# A helical minibinder for a phage gp6-like head-tail connector protein

This site on the phage gp6-like head-tail connector protein places an exposed tryptophan, leucines and a methionine beside acidic side chains and a charged loop. A binder must cover greasy surface while giving nearby polar groups partners to replace water. All structures here are generated by modelling, and all binding effects are predicted from them rather than measured.

Target sequence: MLLTMEEIKAQLRLDEDFDADDRHLQLLACAAQKRTETYLNRKLYAPDETIPDSDLDGLHLPDDIRLGMLMLISHFYENRSSVTEVEKLDMPQSFGWLVGPYRYFPQ

Starting binder: DEEEDDDSESDLEDARYMRKLIKLLKAIFRRQMKQIKENFIRELEFVREEGGENSEYRMEYIRENYEQNKKQNPKGFFEVKEEIRERFQ

Co-folded model of the target and the binder:
């Protein structure tokens, strides 16, 4: 998992010893990563993770994207939002500003 | 009268975390503005050195893109900053 539970809980204003939602937070973190990788058209890796030679466009997680993913997780956590409604709209401007510069444009 | 307020301690942690995020955001903003300028200079020099029949069109496109990026990047910074502030109030 690219993000620590500590930083996810800090972003969500949850106490660090509050563990009742840990499985749901891990699921949200995975969802945020998946959405971010889809937006980037690139796979994200931890800073100490080896990027496979077959993944030419892989990216070690920069702080810009880390912040963008934390903000996306808080968006998911706060209120529902249908995933379908989010996919029909442009990514939130805050997320796009942080993550957009890393986007891969094949063609 | 000695009851410590756990909510007060949690508010202090939230305020500290918010300031950490805003400090990070300001560093990101400065780096992005610097990168926008450096990319602009590099793109102009590349087109000028490469030359060709369309070099003036390409340079004008690069200038217009730079002016657009210069206008839009601060808007993104302020939007993210406001989102952070609203969450941690």
């Amino acid at each position: 998992m690219l993000l620590t539970m500590e930083e996810i809980k800090a972003q969500l204003r949850l106490d660090e010893d509050f563990d009742a939602d840990d499985r749901h937070l891990q699921l949200l973190a995975c969802a945020a990563q998946k959405r971010t990788e889809t937006y980037l058209n690139r796979k994200l890796y931890a800073p100490d993770e080896t990027i496979p030679d077959s993944d030419l466009d892989g990216l070690h997680l920069p702080d810009d994207i880390r912040l963008g993913m934390l903000m996306l997780i808080s968006h998911f956590y706060e209120n529902r939002s249908s995933v379908t409604e989010v996919e029909k709209l442009d990514m939130p401007q805050s997320f796009g500003w942080l993550v957009g510069p890393y986007r891969y444009f094949p063609q | 009268d000695e009851e410590e307020d756990d909510d007060s301690e949690s508010d202090l942690e939230d305020a500290r975390y918010m300031r950490k995020l805003i400090k990070l955001l300001k560093a990101i903003f400065r780096r992005q503005m610097k990168q926008i300028k450096e990319n602009f200079i590099r793109e102009l020099e590349f087109v000028r050195e490469e030359g060709g029949e369309n070099s003036e069109y390409r340079m004008e496109y690069i200038r217009e893109n730079y002016e657009q990026n210069k206008k839009q990047n601060p808007k993104g910074f302020f939007e993210v900053k406001e989102e952070i502030r609203e969450r941690f109030q």

Two binder helices form the interface. Each mutant is compared with the template, the best design so far. Residues are the binder's unless marked as the target's.

## The target's Arg13 loop and Asp64

Asp14Glu with Phe88Met is predicted to weaken binding greatly. In the template, Asp14 forms a salt bridge with target Arg13, and Phe88 lies against target Gln11 and Arg13. The mutant has no reliable pose, so the effects of lengthening the acid and removing the ring cannot be separated.

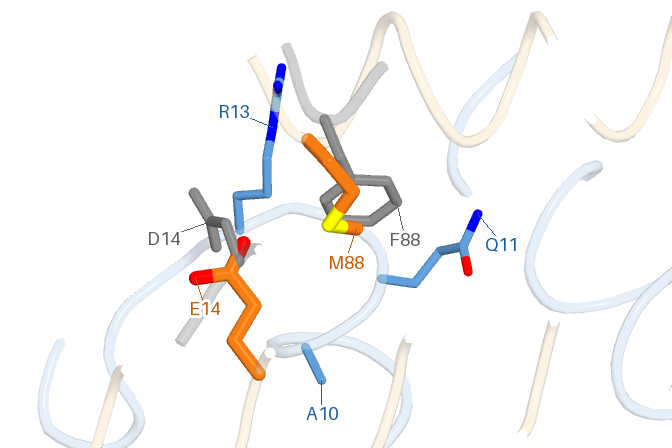
Phe88Met and Asp14Glu near target Ala10, Gln11 and Arg13, with old side chains gray, new ones orange and target residues blue. Each close-up shows one of several predicted models, with close polar atoms joined by dashes; a bond that most other predictions lack is treated as absent in the text.

In the presence of Ser10Ala and Arg31Val, predicted binding appears diminished. Position 10 grazes target Asp15 either way, while valine gives up the salt bridge to target Asp64. Hydrogen bonds also change elsewhere, including losses at target Trp97 and Ser74, so the missing bridge need not be the cause.

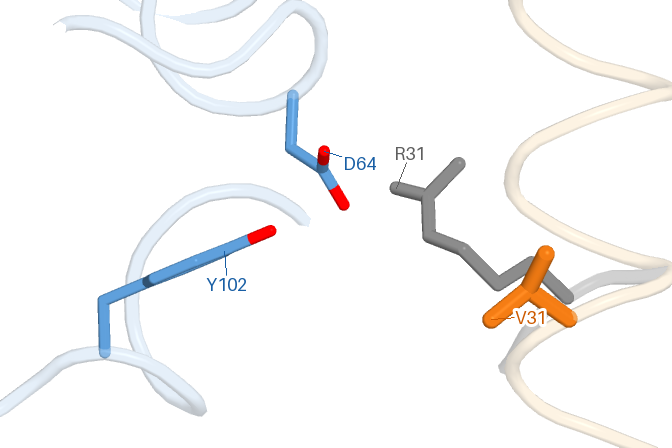
Arg31Val near target Asp64 and Tyr102.

Should Ser10Gly and Phe88Met be adopted, the target is expected to be held far more weakly. Again no dependable pose emerges. The recurrence of Phe88Met casts suspicion on losing the ring, although glycine can also destabilize a helix.

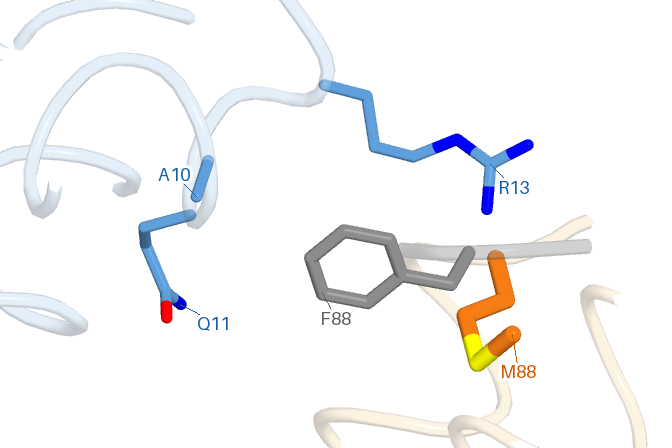
Phe88Met near target Ala10, Gln11 and Arg13.

Arg31His with Glu79Asp leaves predicted binding about unchanged. The bridge to target Asp64 disappears, as does a faint contact between position 79 and target Gln93. That bridge therefore seems dispensable.

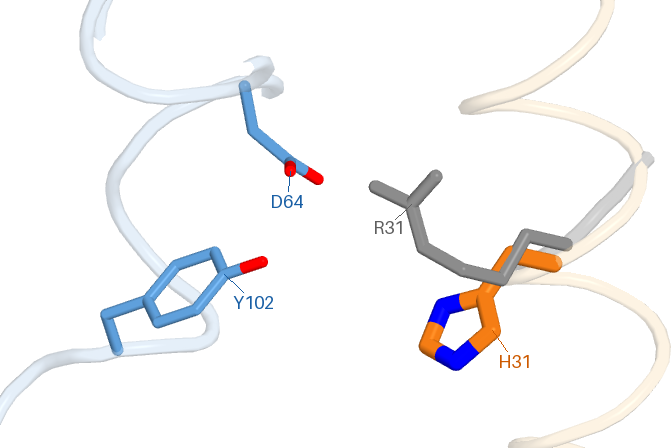
Arg31His near target Asp64 and Tyr102.

In the presence of Leu12Ala and Glu13Arg, modelled binding appears enhanced. Neither original residue contacts the target steadily, nor does Ala12, but the binder's new Arg13 forms a salt bridge with target Asp15. Reversing the charge beside an acid plausibly helps, though it is not tested alone. Both mutations enter the template.

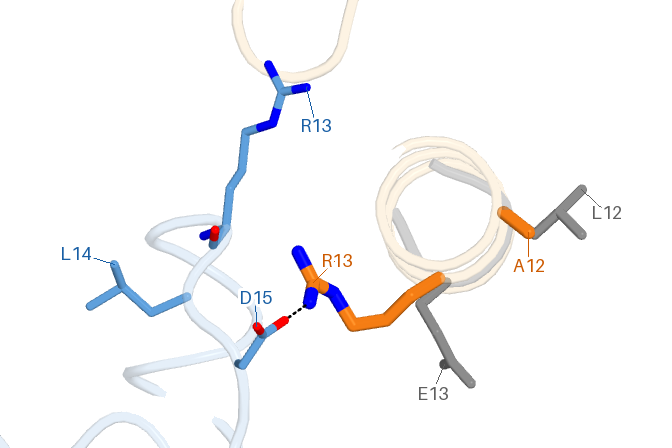
Glu13Arg and Leu12Ala near target Arg13, Leu14 and Asp15.

## Target Trp97 and the surrounding surface

Should Gln32Arg and Arg87His be adopted, the target is predicted to be held more tightly. Gln32 simply rests on target Trp97. Arginine forms a salt bridge with target Asp64, hydrogen-bonds to the backbone of target Trp97 and Leu98, and lies against both and target Pro101. Its long stem and charged tip suit this mixed surface.

His87 trades arginine's contacts with target Arg13, Ser74 and Glu78 for hydrogen bonds to the target's Gln11 backbone and Glu78, while Tyr17 loses its hydrogen bond to target Gln11. Arg32 looks the likelier contributor, but the pair is carried forward without being separated.

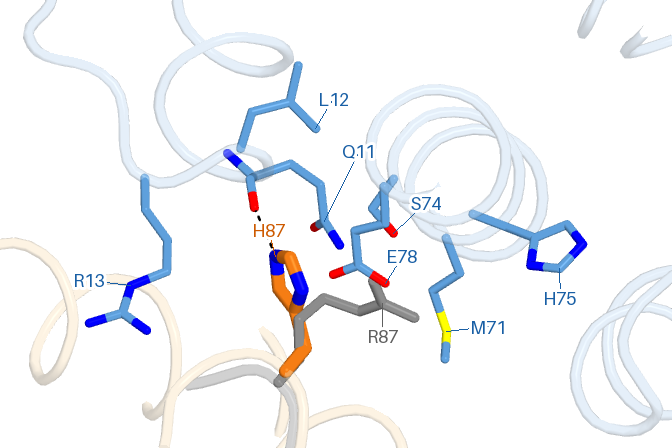
Arg87His near target Gln11, Arg13, Ser74 and Glu78.

Arg32Met with Val80Thr weakens predicted binding sharply. Methionine cannot reproduce arginine's polar bonds, and threonine puts a hydroxyl where Val80 nestles among target Met71, Ser94, Trp97 and Leu98. The pose shifts and neither position keeps a steady contact, so either change could be responsible.

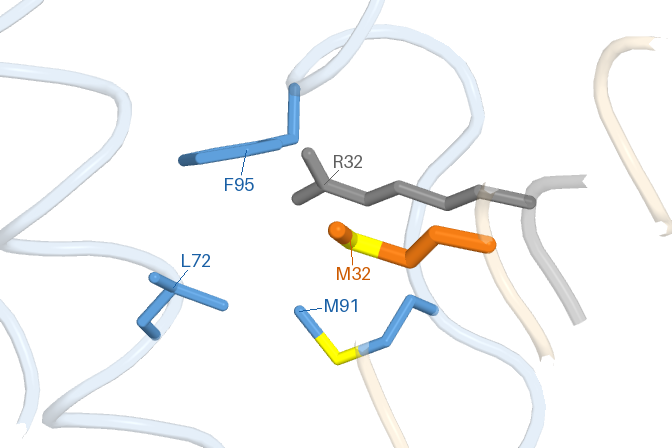
Arg32Met near target Leu72, Met91 and Phe95, with the old binder laid onto the new pose.

In the presence of Glu3Ser and Glu38Gln, computed binding appears essentially unaffected. Both positions lack steady target contacts before and after, which probably explains why removing their charges matters little.

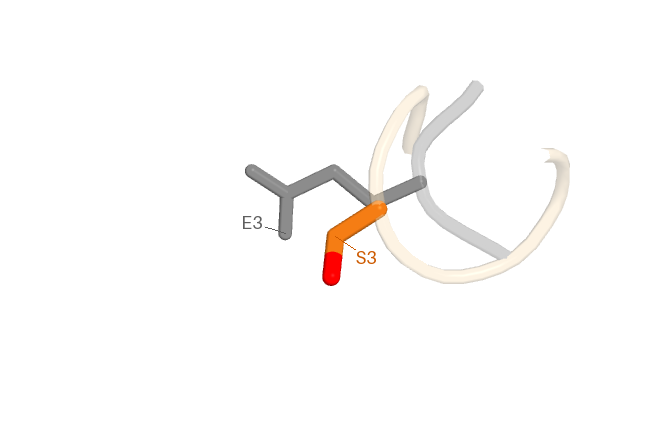
Glu3Ser, with no target residue close enough to draw.

Should Asn73Ser and Lys75Glu be adopted, the target is expected to be held about equally tightly. The shorter serine only brushes target Trp97, losing asparagine's hydrogen bond, and position 75 stays out of contact. This bond appears optional.

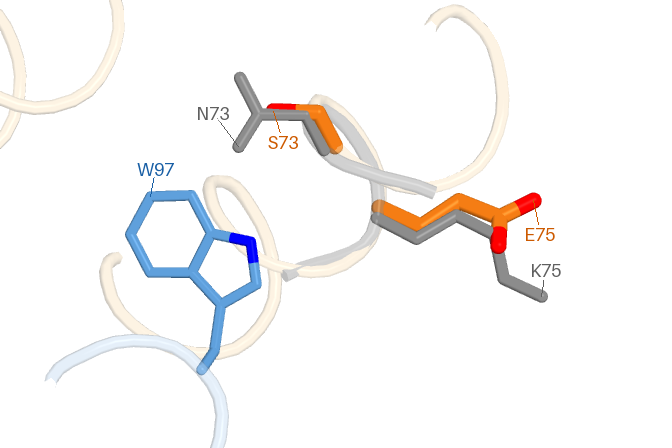
Asn73Ser and Lys75Glu near target Trp97.

Leu25Val with Phe88Ile is predicted to weaken binding. Leu25 spans target Leu67 and Trp97, but valine reaches only the tryptophan. Ile88 makes a backbone hydrogen bond to target Arg13 without the ring's packing on target Gln11 and Arg13. Smaller side chains may cover both patches less well, despite contacts gained by Tyr17, Leu24 and Phe29.

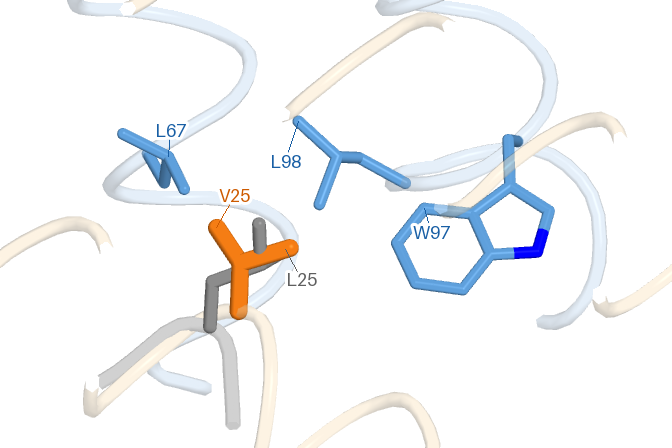
Leu25Val near target Leu67, Trp97 and Leu98.

## The rim at target Gln11, Glu78 and Ser94

In the presence of Ala15Lys and His87Lys, predicted binding appears largely unaffected. Position 15 remains out of contact. Lys87 replaces histidine's hydrogen bonds with contacts much like the original arginine's, reaching target Arg13 and Ser74 and forming a salt bridge with target Glu78. Either arrangement seems acceptable.

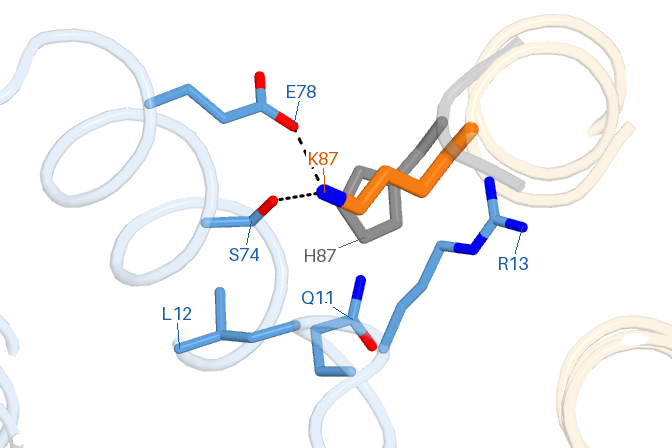
His87Lys near target Gln11, Arg13, Ser74 and Glu78.

Should Ser10Arg and Glu83Pro be adopted, the modelled hold on the target is about the same. Arg10, like serine, only skims target Asp15. Proline loses the hydrogen bond to target Ser94 and most of the contact with target Met71, while Tyr17 regains its bond to target Gln11. Proline usually strains a helix, and the contacts do not explain this tolerance.

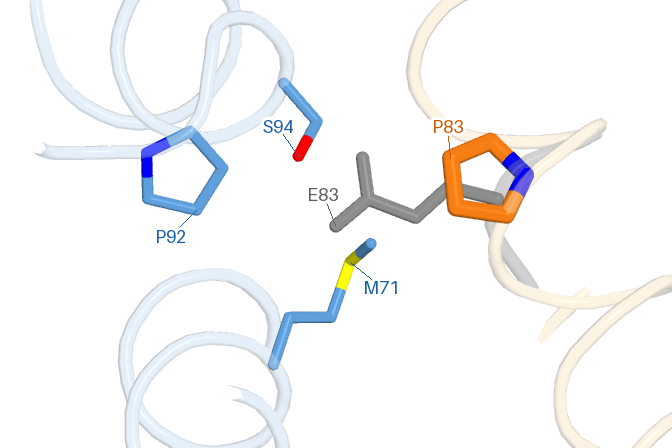
Glu83Pro near target Met71, Pro92 and Ser94.

Tyr17Trp with Gln89Asp leaves predicted binding roughly unchanged. Tryptophan keeps tyrosine's packing on target Ala10 and Gln11, extends to target Glu7 and hydrogen-bonds to target Gln11. Asp89 turns a glancing contact with target Arg13 into a backbone hydrogen bond. The extra contacts bring no evident gain.

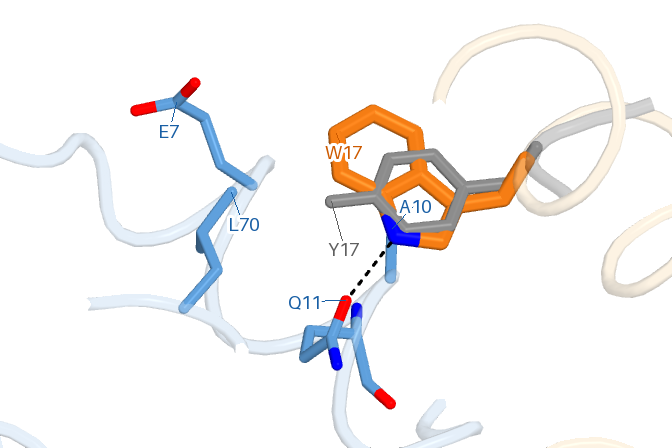
Tyr17Trp near target Glu7, Ala10, Gln11 and Leu70.

In the presence of Glu83Gln and His87Gln, computed binding appears about the same. Gln83 preserves the contacts with target Met71 and Ser94. Gln87 keeps the bond to the target's Gln11 backbone and switches from target Glu78 to Ser74. Neither position seems to need a charge.

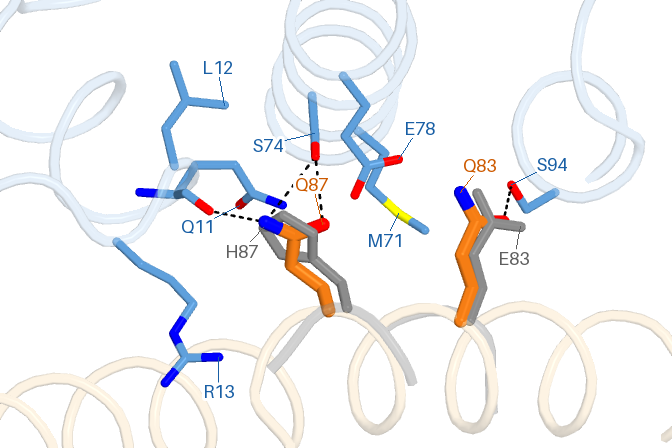
His87Gln and Glu83Gln near target Gln11, Met71, Ser74, Glu78 and Ser94.

## The nonpolar center and its flanks

Should Arg31Asp and Val80Phe be adopted, the target is predicted to be held more weakly. Asp31 loses the bridge to target Asp64 and may repel it. Phe80 reaches target Leu67, but positions 80, 28 and 32 all stop packing on target Trp97. Since histidine at 31 is tolerated, crowding by the ring or like-charge repulsion is a likelier cause than the lost bridge.

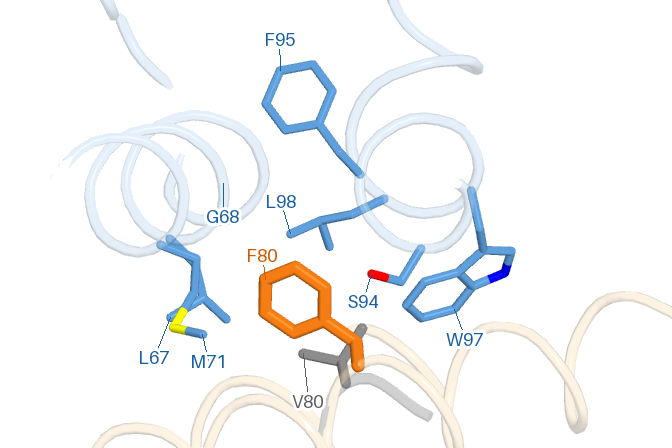
Val80Phe near target Leu67, Met71, Ser94, Trp97 and Leu98.

Ser10Asp with Tyr17Lys weakens predicted binding greatly. Asp10 loses the faint contact with target Asp15, a like charge. Lys17 leaves target Ala10 and Gln11 for target Leu12 and Arg13. Given that tryptophan is tolerated at 17, losing the aromatic face may matter, though the added acid could contribute.

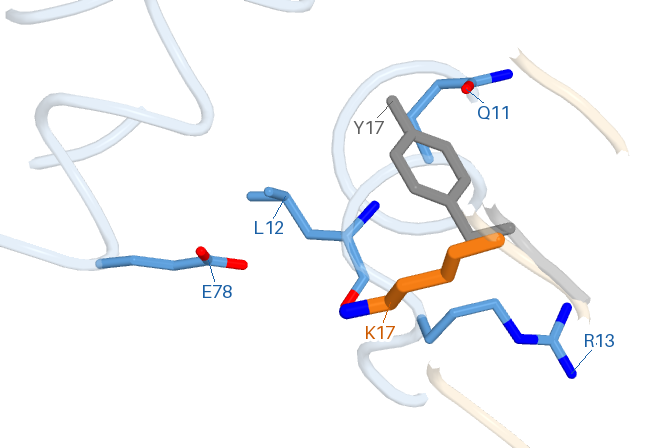
Tyr17Lys near target Gln11, Leu12, Arg13 and Glu78, with the old binder laid onto the new pose.

In the presence of Leu25Lys and Ile28Thr, modelled binding appears severely diminished. In the template, both residues cover target Trp97, with Leu25 also on target Leu67 and Ile28 on target Asp64. No credible pose remains, perhaps because burying polar groups here is costly.

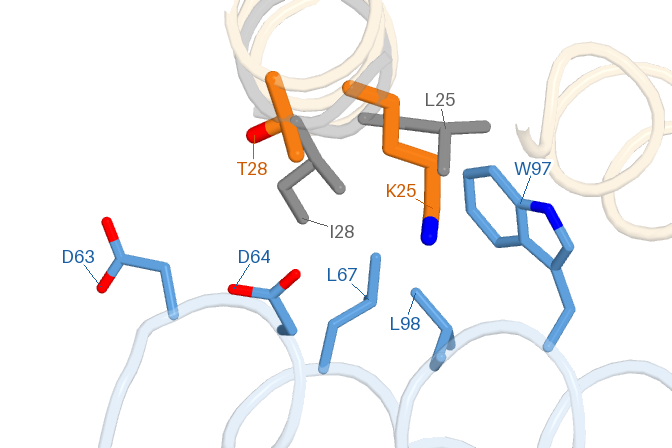
Ile28Thr and Leu25Lys near target Asp64, Leu67 and Trp97, with the mutant laid onto the template's pose.

Should Leu24Tyr and Ile84Glu be adopted, the target is expected to be held far more weakly. Leu24 rests on target Asp63 and Ile84 on target Met71. The mutant cannot be placed reliably, which could reflect tyrosine's bulk, a charge against methionine, or both.

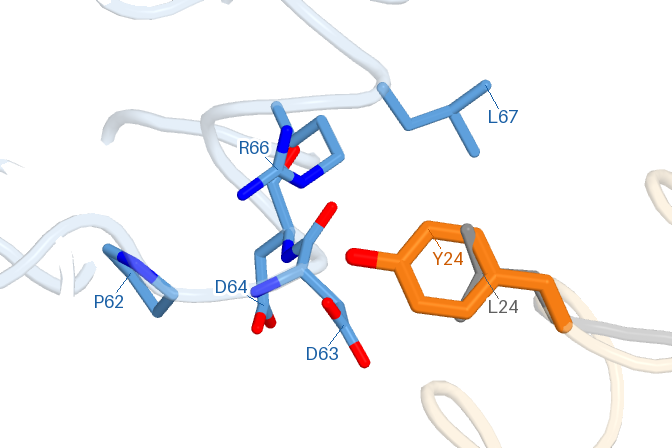
Leu24Tyr near target Asp63, Asp64, Arg66 and Leu67, with the mutant laid onto the template's pose.

## The whole interface

The best design carries Leu12Ala, Glu13Arg, Gln32Arg and Arg87His. It has a confidently modelled interface and is predicted to bind far better than the starting binder.

Final binder: DEEEDDDSESDARDARYMRKLIKLLKAIFRRRMKQIKENFIRELEFVREEGGENSEYRMEYIRENYEQNKKQNPKGFFEVKEEIREHFQ

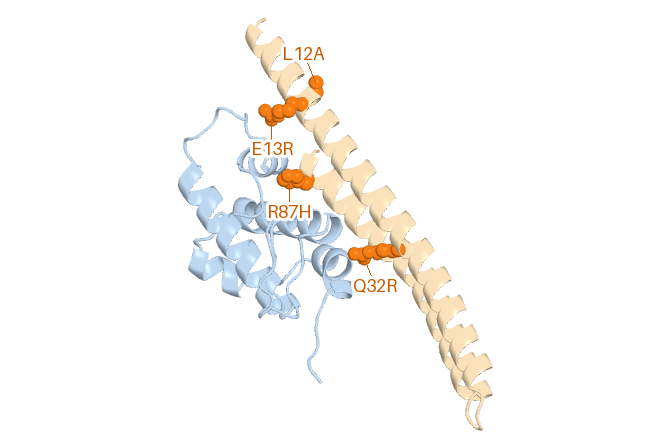
The final complex, with the target pale blue, the binder pale orange and side chains that differ from the start as orange spheres.

The predictions favor a nonpolar center, with Leu21, Leu25, Ile28, Phe77, Val80 and Ile84 covering target Leu67, Met71, Trp97 and Leu98. Around it, they favor arginine at 32 for the target's Asp64 and exposed backbone, arginine at 13 for target Asp15, and aromatic rings at 17 and 88 near target Gln11. Asp14 retains its bridge to target Arg13. Position 87 accepts several hydrogen-bond donors, and the polar bonds from 31, 73 and 83 appear expendable.

Because mutations come in pairs, these preferences remain inferences. The predictions argue against polar or charged groups in the center, extra bulk at 24 or 80, a shorter side chain at 25, acids at 10 or 31, and removing either aromatic ring near target Gln11.